Student: The target is a GNAT family acetyltransferase, a Syn7942_2240 homolog from Crocosphaera watsonii.

Target sequence: MCYEIVEQFNAAQIEDLCELYKLSWWGDDRQIPDIKIMLDNSDINLGICEKKSQKLVGFTRVLTDYIYRATIYVIIN

Starting antibody Fv, with heavy (H:) and light (L:) chains each numbered sequentially: VH: QVQLQQSGPRLVRPSQTLSLTCAISGDSINSGYPEWSWIRQSPSRGLEWLGRTWVRSKWNNDYAVSVKSRITVNPDTSRNQFTLQLNSVTPEDTALYYCARTGDGGDRILNIFAYWGQGTLVTVSS VL: QSALTQPASVSGSPGQSITISCTGTSSAVKKLKKVSWYQQHPDKAPKVLLYEDSKRPSGVSSRFSGSKSGNTASLTISGLQAEDQADYHCSSQLSTSEYVFGGGTKLTVL

Folding the sequences together gives this model.
Amino acid sequence: MCYEIVEQFNAAQIEDLCELYKLSWWGDDRQIPDIKIMLDNSDINLGICEKKSQKLVGFTRVLTDYIYRATIYVIIN
Amino acid sequence: QVQLQQSGPRLVRPSQTLSLTCAISGDSINSGYPEWSWIRQSPSRGLEWLGRTWVRSKWNNDYAVSVKSRITVNPDTSRNQFTLQLNSVTPEDTALYYCARTGDGGDRILNIFAYWGQGTLVTVSS
Amino acid sequence: QSALTQPASVSGSPGQSITISCTGTSSAVKKLKKVSWYQQHPDKAPKVLLYEDSKRPSGVSSRFSGSKSGNTASLTISGLQAEDQADYHCSSQLSTSEYVFGGGTKLTVL
């Protein structure tokens, strides 16, 4: 099983991300439009994809001022 | 090997609807991760991405803001093809139209247009 | 006018290096996302040269290299050859829902 890291997601992978949030233990019900806004306004987006299927199975984002602080959010399946 | 074959009329009169078809071989339109786009090219505007369709749980569309009010991109899974409809055309819509598919992830290039049709020059003129 | 600005033309002699810029302009491009470069010969569809700013697909010569700094991406062609005479287009996403191309650059090899 091979995985790769991606820094941008296509439309199908954004749907995979929506599913990751829905299956999270805190029950995050983010909708696709909000996820797009979130991605566009995060400073760093990293995804983990299955290499053959291209399915997004892990995600992290970083909000930072690049000087003092960074906040890291992680979801993995 | 993935191939995209375009068809459709080359002359359209102003105010009418421009319709083009892109037939796919070597891949299925509903394979799930590729995106299926229309892109046009003119001397005055260069390359312009017009819109895409893709499928996961259902078929979806995204369209360029500049044409969003006039464009429809439709998949046809039974014929393994997708179409462009651009309503209310003017001479400004004269261009060489391409269909394109994004990469399949072999080189981790899902957000680039790896496969292109042969192009269809459409003239909008009285 | 595109949200990505390229010079209309550049020229060079065989063996030289040339650089083509692609700059995100206006409020529509706050932070230039990953950039791709396409080569287009006359009467042919574009062909991908670089993706994710600097990565080359299999089969693309190492004479093609790319970089990005701030809101400007650059394509550099070293060891210029006659077959490099073509149009070059940059592309990026304005958002997760919209792609954009630069206006294109005509490269002439003298």

Tutor: Every structure and binding outcome here comes from computation rather than experiment.

Student: The first variant is H:R56W/H:N111F. What happens?

Tutor: H:R56 lies against target A12 and E15 and forms a salt bridge with D16, while H:N111 touches target N10. Predicted affinity is lower with the swaps. No reliable pose emerges, so the loss of a positive charge beside two acids is only a possible cause.

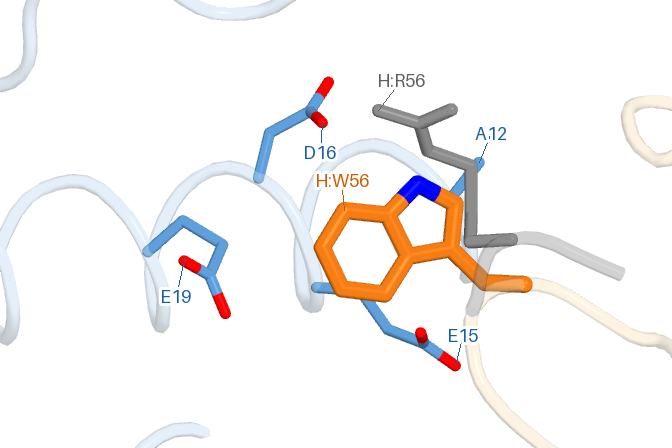
H:R56W near target A12, E15, D16 and E19, with the old side chain gray, the new one orange and target residues blue. In every panel, a dashed line is a polar contact in that particular model; the text goes by what most predictions agree on, which may be fewer bonds.

Student: What about H:G32L/H:Y33V/H:N111Y?

Tutor: Besides changing H:N111, this alters CDR-H1. H:G32 grazes target A12. H:Y33 nestles among target A12, Q13, D16, Q54 and K55, hydrogen bonding to D16 and, through its backbone, N10. The variant is a poorer predicted binder, with uncertain placement. Valine may be too short to replace the ring.

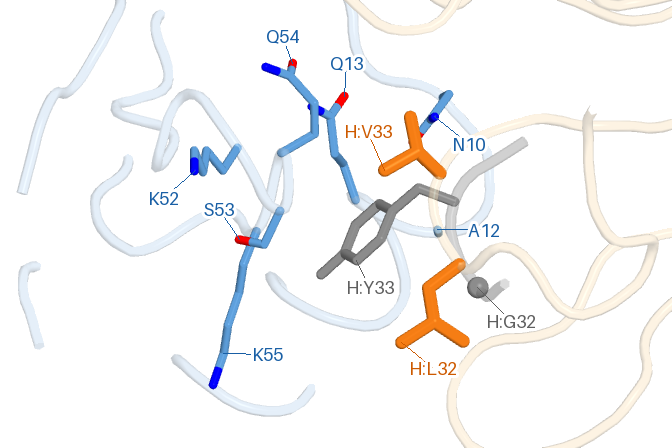
H:Y33V/H:G32L near target N10, A12, Q13 and Q54.

Student: And H:Y33G/H:R56S/L:S95T?

Tutor: Both heavy residues engage target A12 and D16, while L:S95 skims target D40. These swaps are predicted to weaken binding. The geometry is unresolved, but removing both partners of D16 could plausibly loosen the hold on that helix.

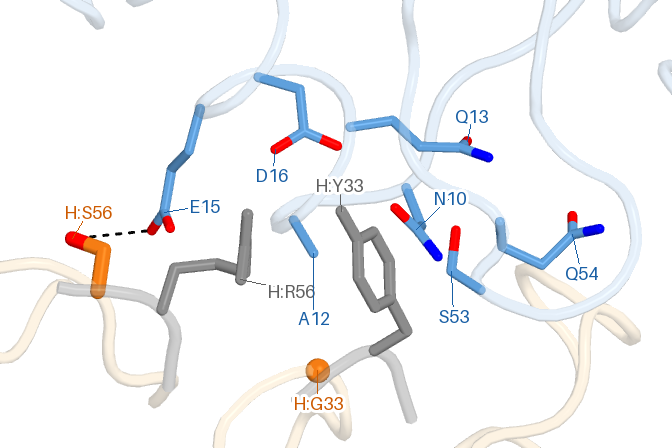
H:Y33G/H:R56S near target A12, Q13, E15 and D16.

Student: How does H:W54R/L:S95F fare?

Tutor: H:W54 covers target A11 and A12 and hydrogen bonds to E15, whereas L:S95 makes little contact. Predicted affinity is lower, and the model settles on no clear pose. The alanines may suit a flat ring better than a charged chain, though the light swap could also contribute.

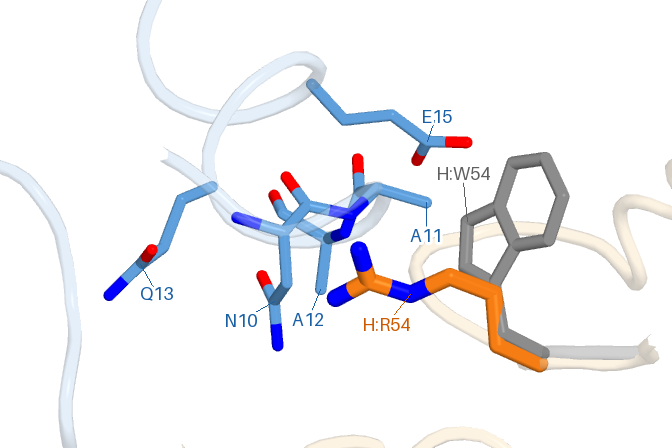
H:W54R, laid onto the earlier design's pose, near target A11, A12 and E15.

Student: What does H:Y33F/H:N60K/L:S95H do?

Tutor: H:Y33 hydrogen bonds to target D16 and H:N60 to target E15, with L:S95 at the fringe. Predicted affinity is about the same, so the start remains the working design. H:F33 keeps the backbone bond to target N10 and contact with Q54, H:K60 forms a salt bridge with target E15, and H:H95 stays peripheral. The new charge pair may offset the lost contacts.

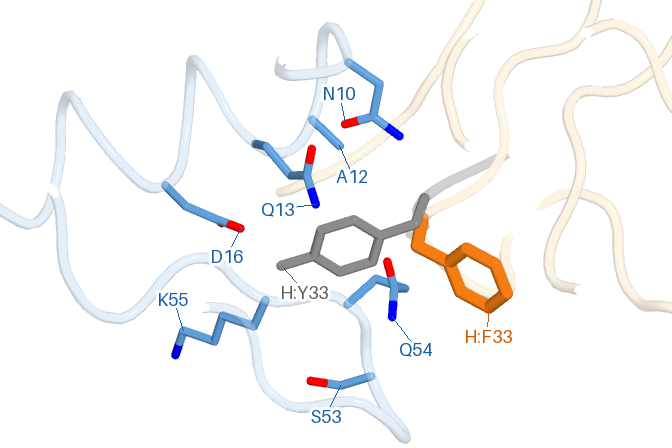
H:Y33F near target N10, D16 and Q54.

Student: What comes of H:D104G/L:T96Y?

Tutor: H:D104 has no lasting target contact, and L:T96, in CDR-L3, rests on target I14 and L39. This is a better predicted binder and becomes the working design. L:Y96 keeps both contacts and reaches target K36. Elsewhere, L:K55 gains a salt bridge to target E7, while H:D62 loses its bridge to target K36. The ring probably covers the hydrophobic patch more fully, though the glycine might help by reshaping CDR-H3.

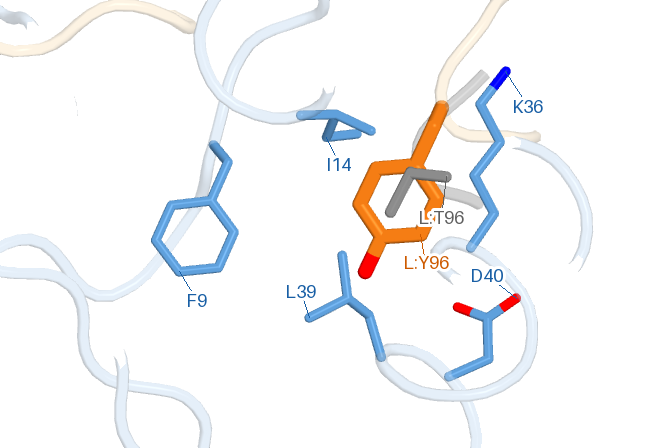
L:T96Y near target I14, K36 and L39.

Student: From there, what about H:Y33K/H:N111H/L:Y96W?

Tutor: H:Y33 spans the target's A12 helix and Q54 loop. H:N111 now touches target Q8 and N10 and bonds to the F9 backbone, and L:Y96 covers target I14, K36 and L39. Predicted affinity is far lower. With no dependable structure, I can only suspect that disturbing these patches together is too much.

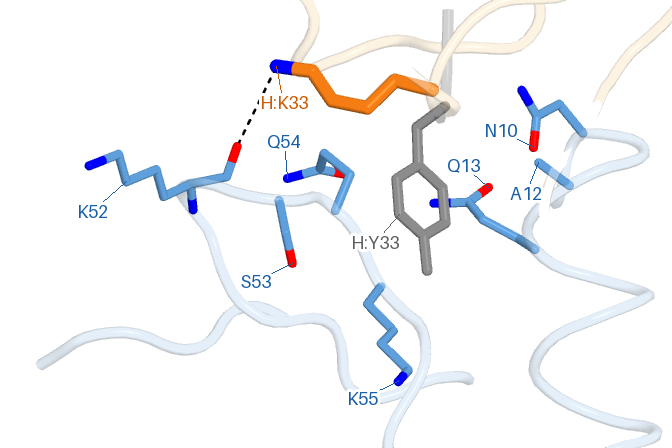
H:Y33K near target A12, Q13, Q54 and K55.

Student: And H:Y33Q/H:L110S/L:K55N?

Tutor: H:Y33 and H:L110 both contact target N10, Q13 and Q54, and L:K55 pairs with target E7. The swaps are predicted to weaken binding greatly. H:Q33 only brushes target A12 and S53, H:S110 hydrogen bonds to target N10, and L:N55 makes no lasting contact. Lost packing between helix and loop is a likely cause.

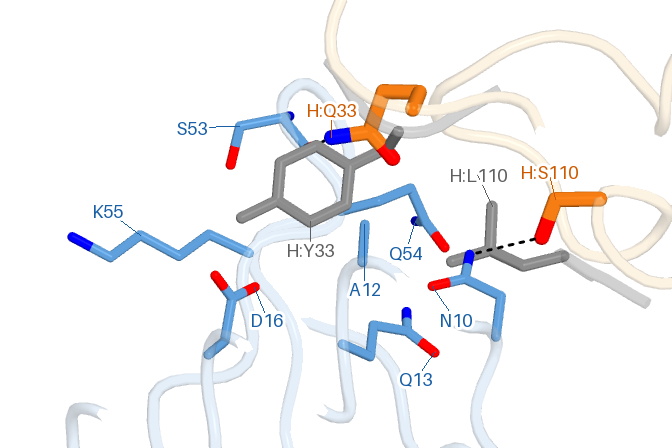
H:Y33Q/H:L110S near target N10, A12, Q13 and Q54.

Student: How about H:L110G/L:K34P/L:Y96T?

Tutor: Along with the leucine and tyrosine just discussed, this replaces L:K34, which forms a salt bridge with target E7 and leans on Q8. The result is a poorer predicted binder. H:G110 hardly reaches the target, and L:P34 keeps only target Q8. L:T96 retains the tyrosine's partners and adds a backbone bond to target D40. The cost may lie in smaller side chains or the missing bridge.

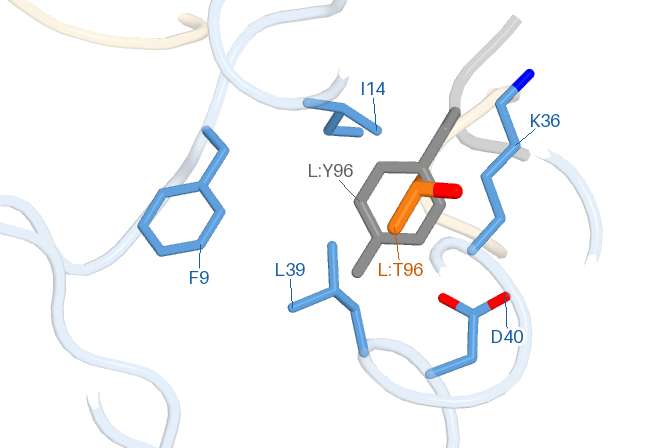
L:Y96T near target I14, K36, L39 and D40.

Student: What happens with H:R56L/L:K34Y/L:Y96T?

Tutor: H:R56 and L:K34 pair with target D16 and E7 respectively, and L:Y96 sits on the hydrophobic patch. Predicted affinity is lower. H:L56 still meets target A12 and E15 but loses the bridge. L:Y34 lies against and hydrogen bonds to target E7 and Q8, and L:T96 behaves as in the previous variant. Losing the arginine's charge or the L:Y96 ring could explain it.

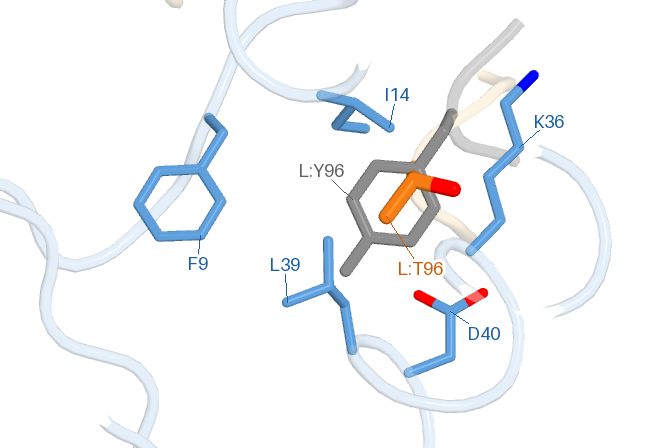
L:Y96T beside target F9, I14, K36 and L39.

Student: And H:S57F/H:R108Y/L:K55S?

Tutor: H:S57 hydrogen bonds to target E15, H:R108 touches target E4 and the like-charged K51, and L:K55 pairs with target E7. The combination is predicted to strengthen binding and becomes the working design. H:F57 lies across target E15 and E19, H:Y108 rests on target E4, and L:S55 gives up the bridge. H:W54 and H:N60 also regain hydrogen bonds to target E15. Broader helix packing and less charge repulsion may both help.

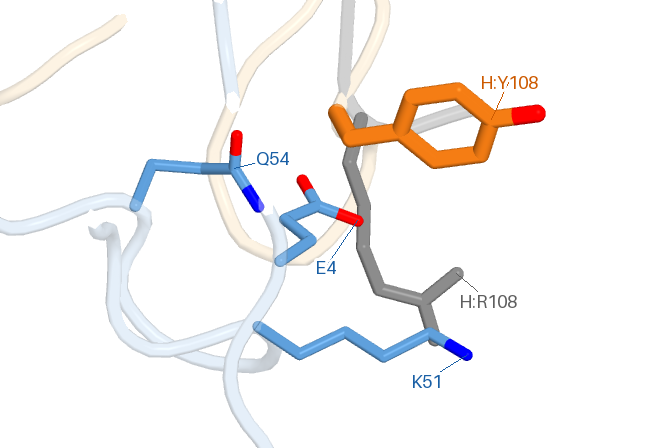
H:R108Y near target E4, K51 and Q54.

Student: What does H:R56K/H:F57S/L:K34L do to that?

Tutor: H:R56 bridges to target D16, H:F57 covers target E15 and E19, and L:K34 engages target E7 and Q8. This variant is a poorer predicted binder. H:K56 preserves the bridge and packing, but H:S57 scarcely meets target E15, and L:L34 contacts target E7 and Q8 without polar bonds. Those losses seem likelier causes than the lysine.

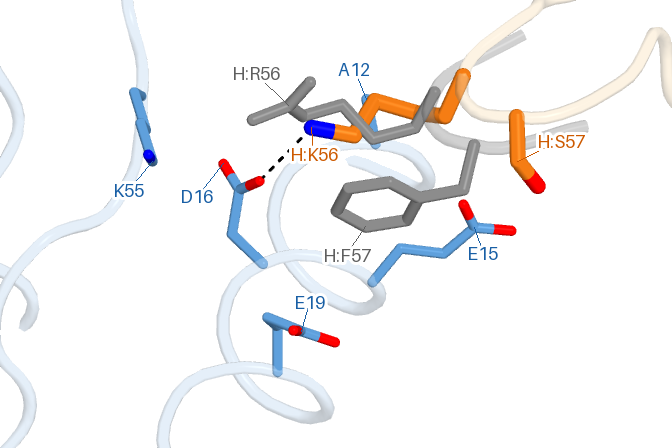
H:R56K/H:F57S near target A12, E15, D16 and E19.

Student: How does H:D107R/H:L110S compare?

Tutor: Both sit in CDR-H3, where H:D107 grazes target Q54 and H:L110 meets target N10, Q13 and Q54. Predicted affinity is essentially unchanged, and the working design stays. H:R107 forms a salt bridge with target E4, while H:S110 keeps only target N10. The bridge may compensate for lost packing, so the leucine appears replaceable in this setting.

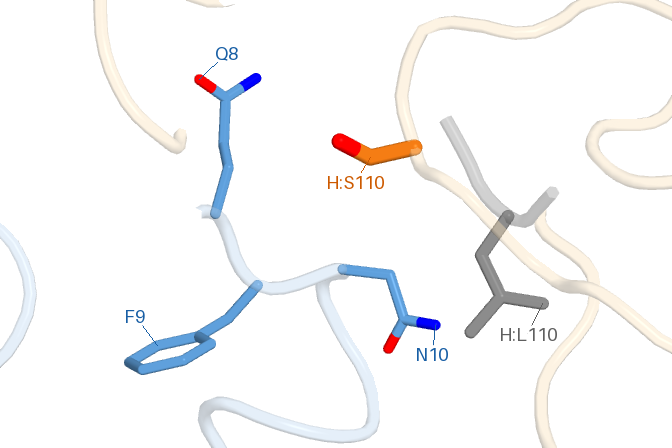
H:L110S near target Q8, F9 and N10, with the old binder laid onto the new pose.

Student: What about H:F57R/H:L110W/L:K34I?

Tutor: These residues contact target E15 and E19, the patch around N10, and E7 and Q8, respectively. The variant is a far poorer predicted binder. It has no trustworthy pose, so contacts cannot explain the drop.

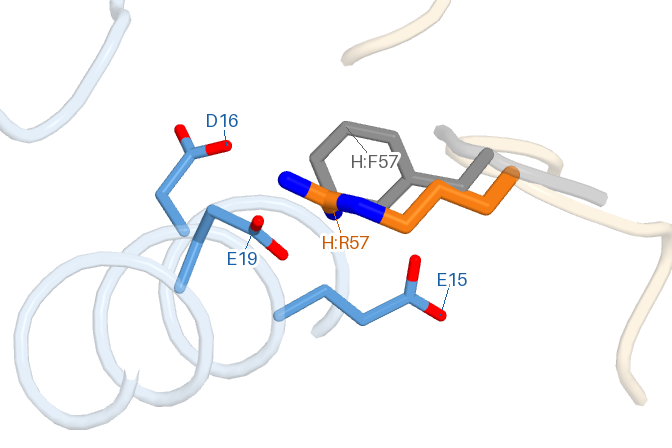
H:F57R near target E15, D16 and E19.

Student: And H:R56L/H:G105N?

Tutor: H:R56 pairs with target D16, though close to the positive K55, and H:G105 skims target K52 and Q54. Predicted affinity is much lower, and the placement is unresolved. Leucine cannot form the salt bridge, and asparagine might strain a loop that relies on glycine's flexibility. The effects cannot be separated.

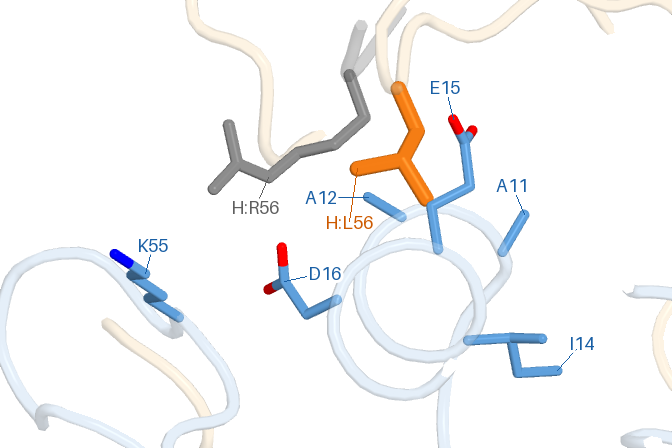
H:R56L, laid onto the earlier design's pose, near target A12, E15, D16 and K55.

Student: What comes of L:K34Y/L:S97D?

Tutor: L:K34 forms a salt bridge with target E7 and contacts Q8, while L:S97 hydrogen bonds to target K36. The pair is predicted to strengthen binding and is carried forward. L:Y34 lies along target E7 and Q8 with a hydrogen bond to E7, and L:D97 forms a salt bridge with target K36. Either could drive the gain. L:K34Y also appears in an earlier losing variant, which suggests its companions are the problem there.

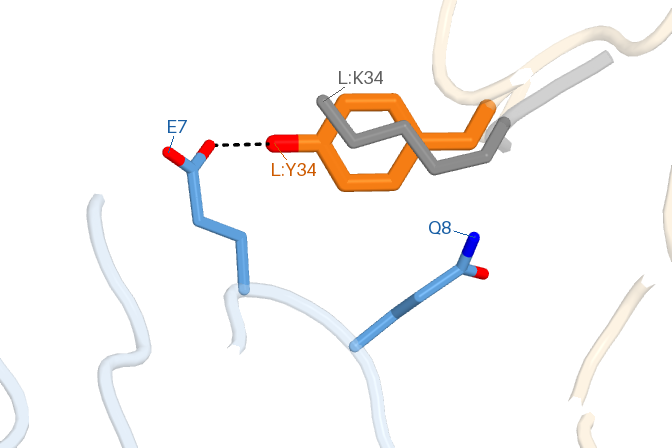
L:K34Y near target E7 and Q8.

Student: Which design is best overall?

Tutor: The one carrying H:S57F/H:D104G/H:R108Y/L:K34Y/L:K55S/L:T96Y/L:S97D. Its predicted affinity is far higher than the start's, with moderate confidence in the modelled interface.

Final sequence: VH: QVQLQQSGPRLVRPSQTLSLTCAISGDSINSGYPEWSWIRQSPSRGLEWLGRTWVRFKWNNDYAVSVKSRITVNPDTSRNQFTLQLNSVTPEDTALYYCARTGGGGDYILNIFAYWGQGTLVTVSS VL: QSALTQPASVSGSPGQSITISCTGTSSAVKKLKYVSWYQQHPDKAPKVLLYEDSSRPSGVSSRFSGSKSGNTASLTISGLQAEDQADYHCSSQLSYDEYVFGGGTKLTVL

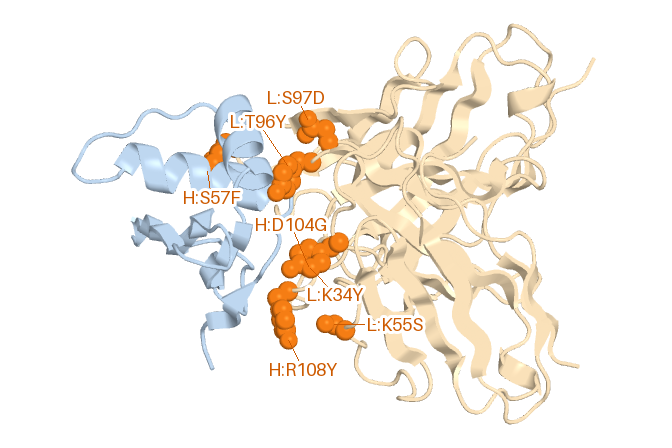
The final complex, with the target pale blue, the binder pale orange and side chains that differ from the start as orange spheres.

Student: So what does this target want from a binder?

Tutor: The predictions favor aromatic packing supported by well-placed charges. H:33 suits a ring between the target's A12 helix and Q54 loop. Along that helix, they favor H:W54 over target A11 and A12, a positive H:56 facing target D16, and H:F57 across target E15 and E19. In CDR-H3, H:Y108 meets target E4, while H:L110 and H:N111 cover target N10.

On the light chain, they favor L:Y34 against target E7 and Q8, L:Y96 over target I14 and L39, L:K33 opposite target D40, and an acid at L:97 opposite target K36.

They argue against removing the ring at H:33, neutralizing H:56 or putting a ring at H:111, and perhaps against a positive charge close to target K51. Since every variant combines swaps, each single-position preference remains an inference.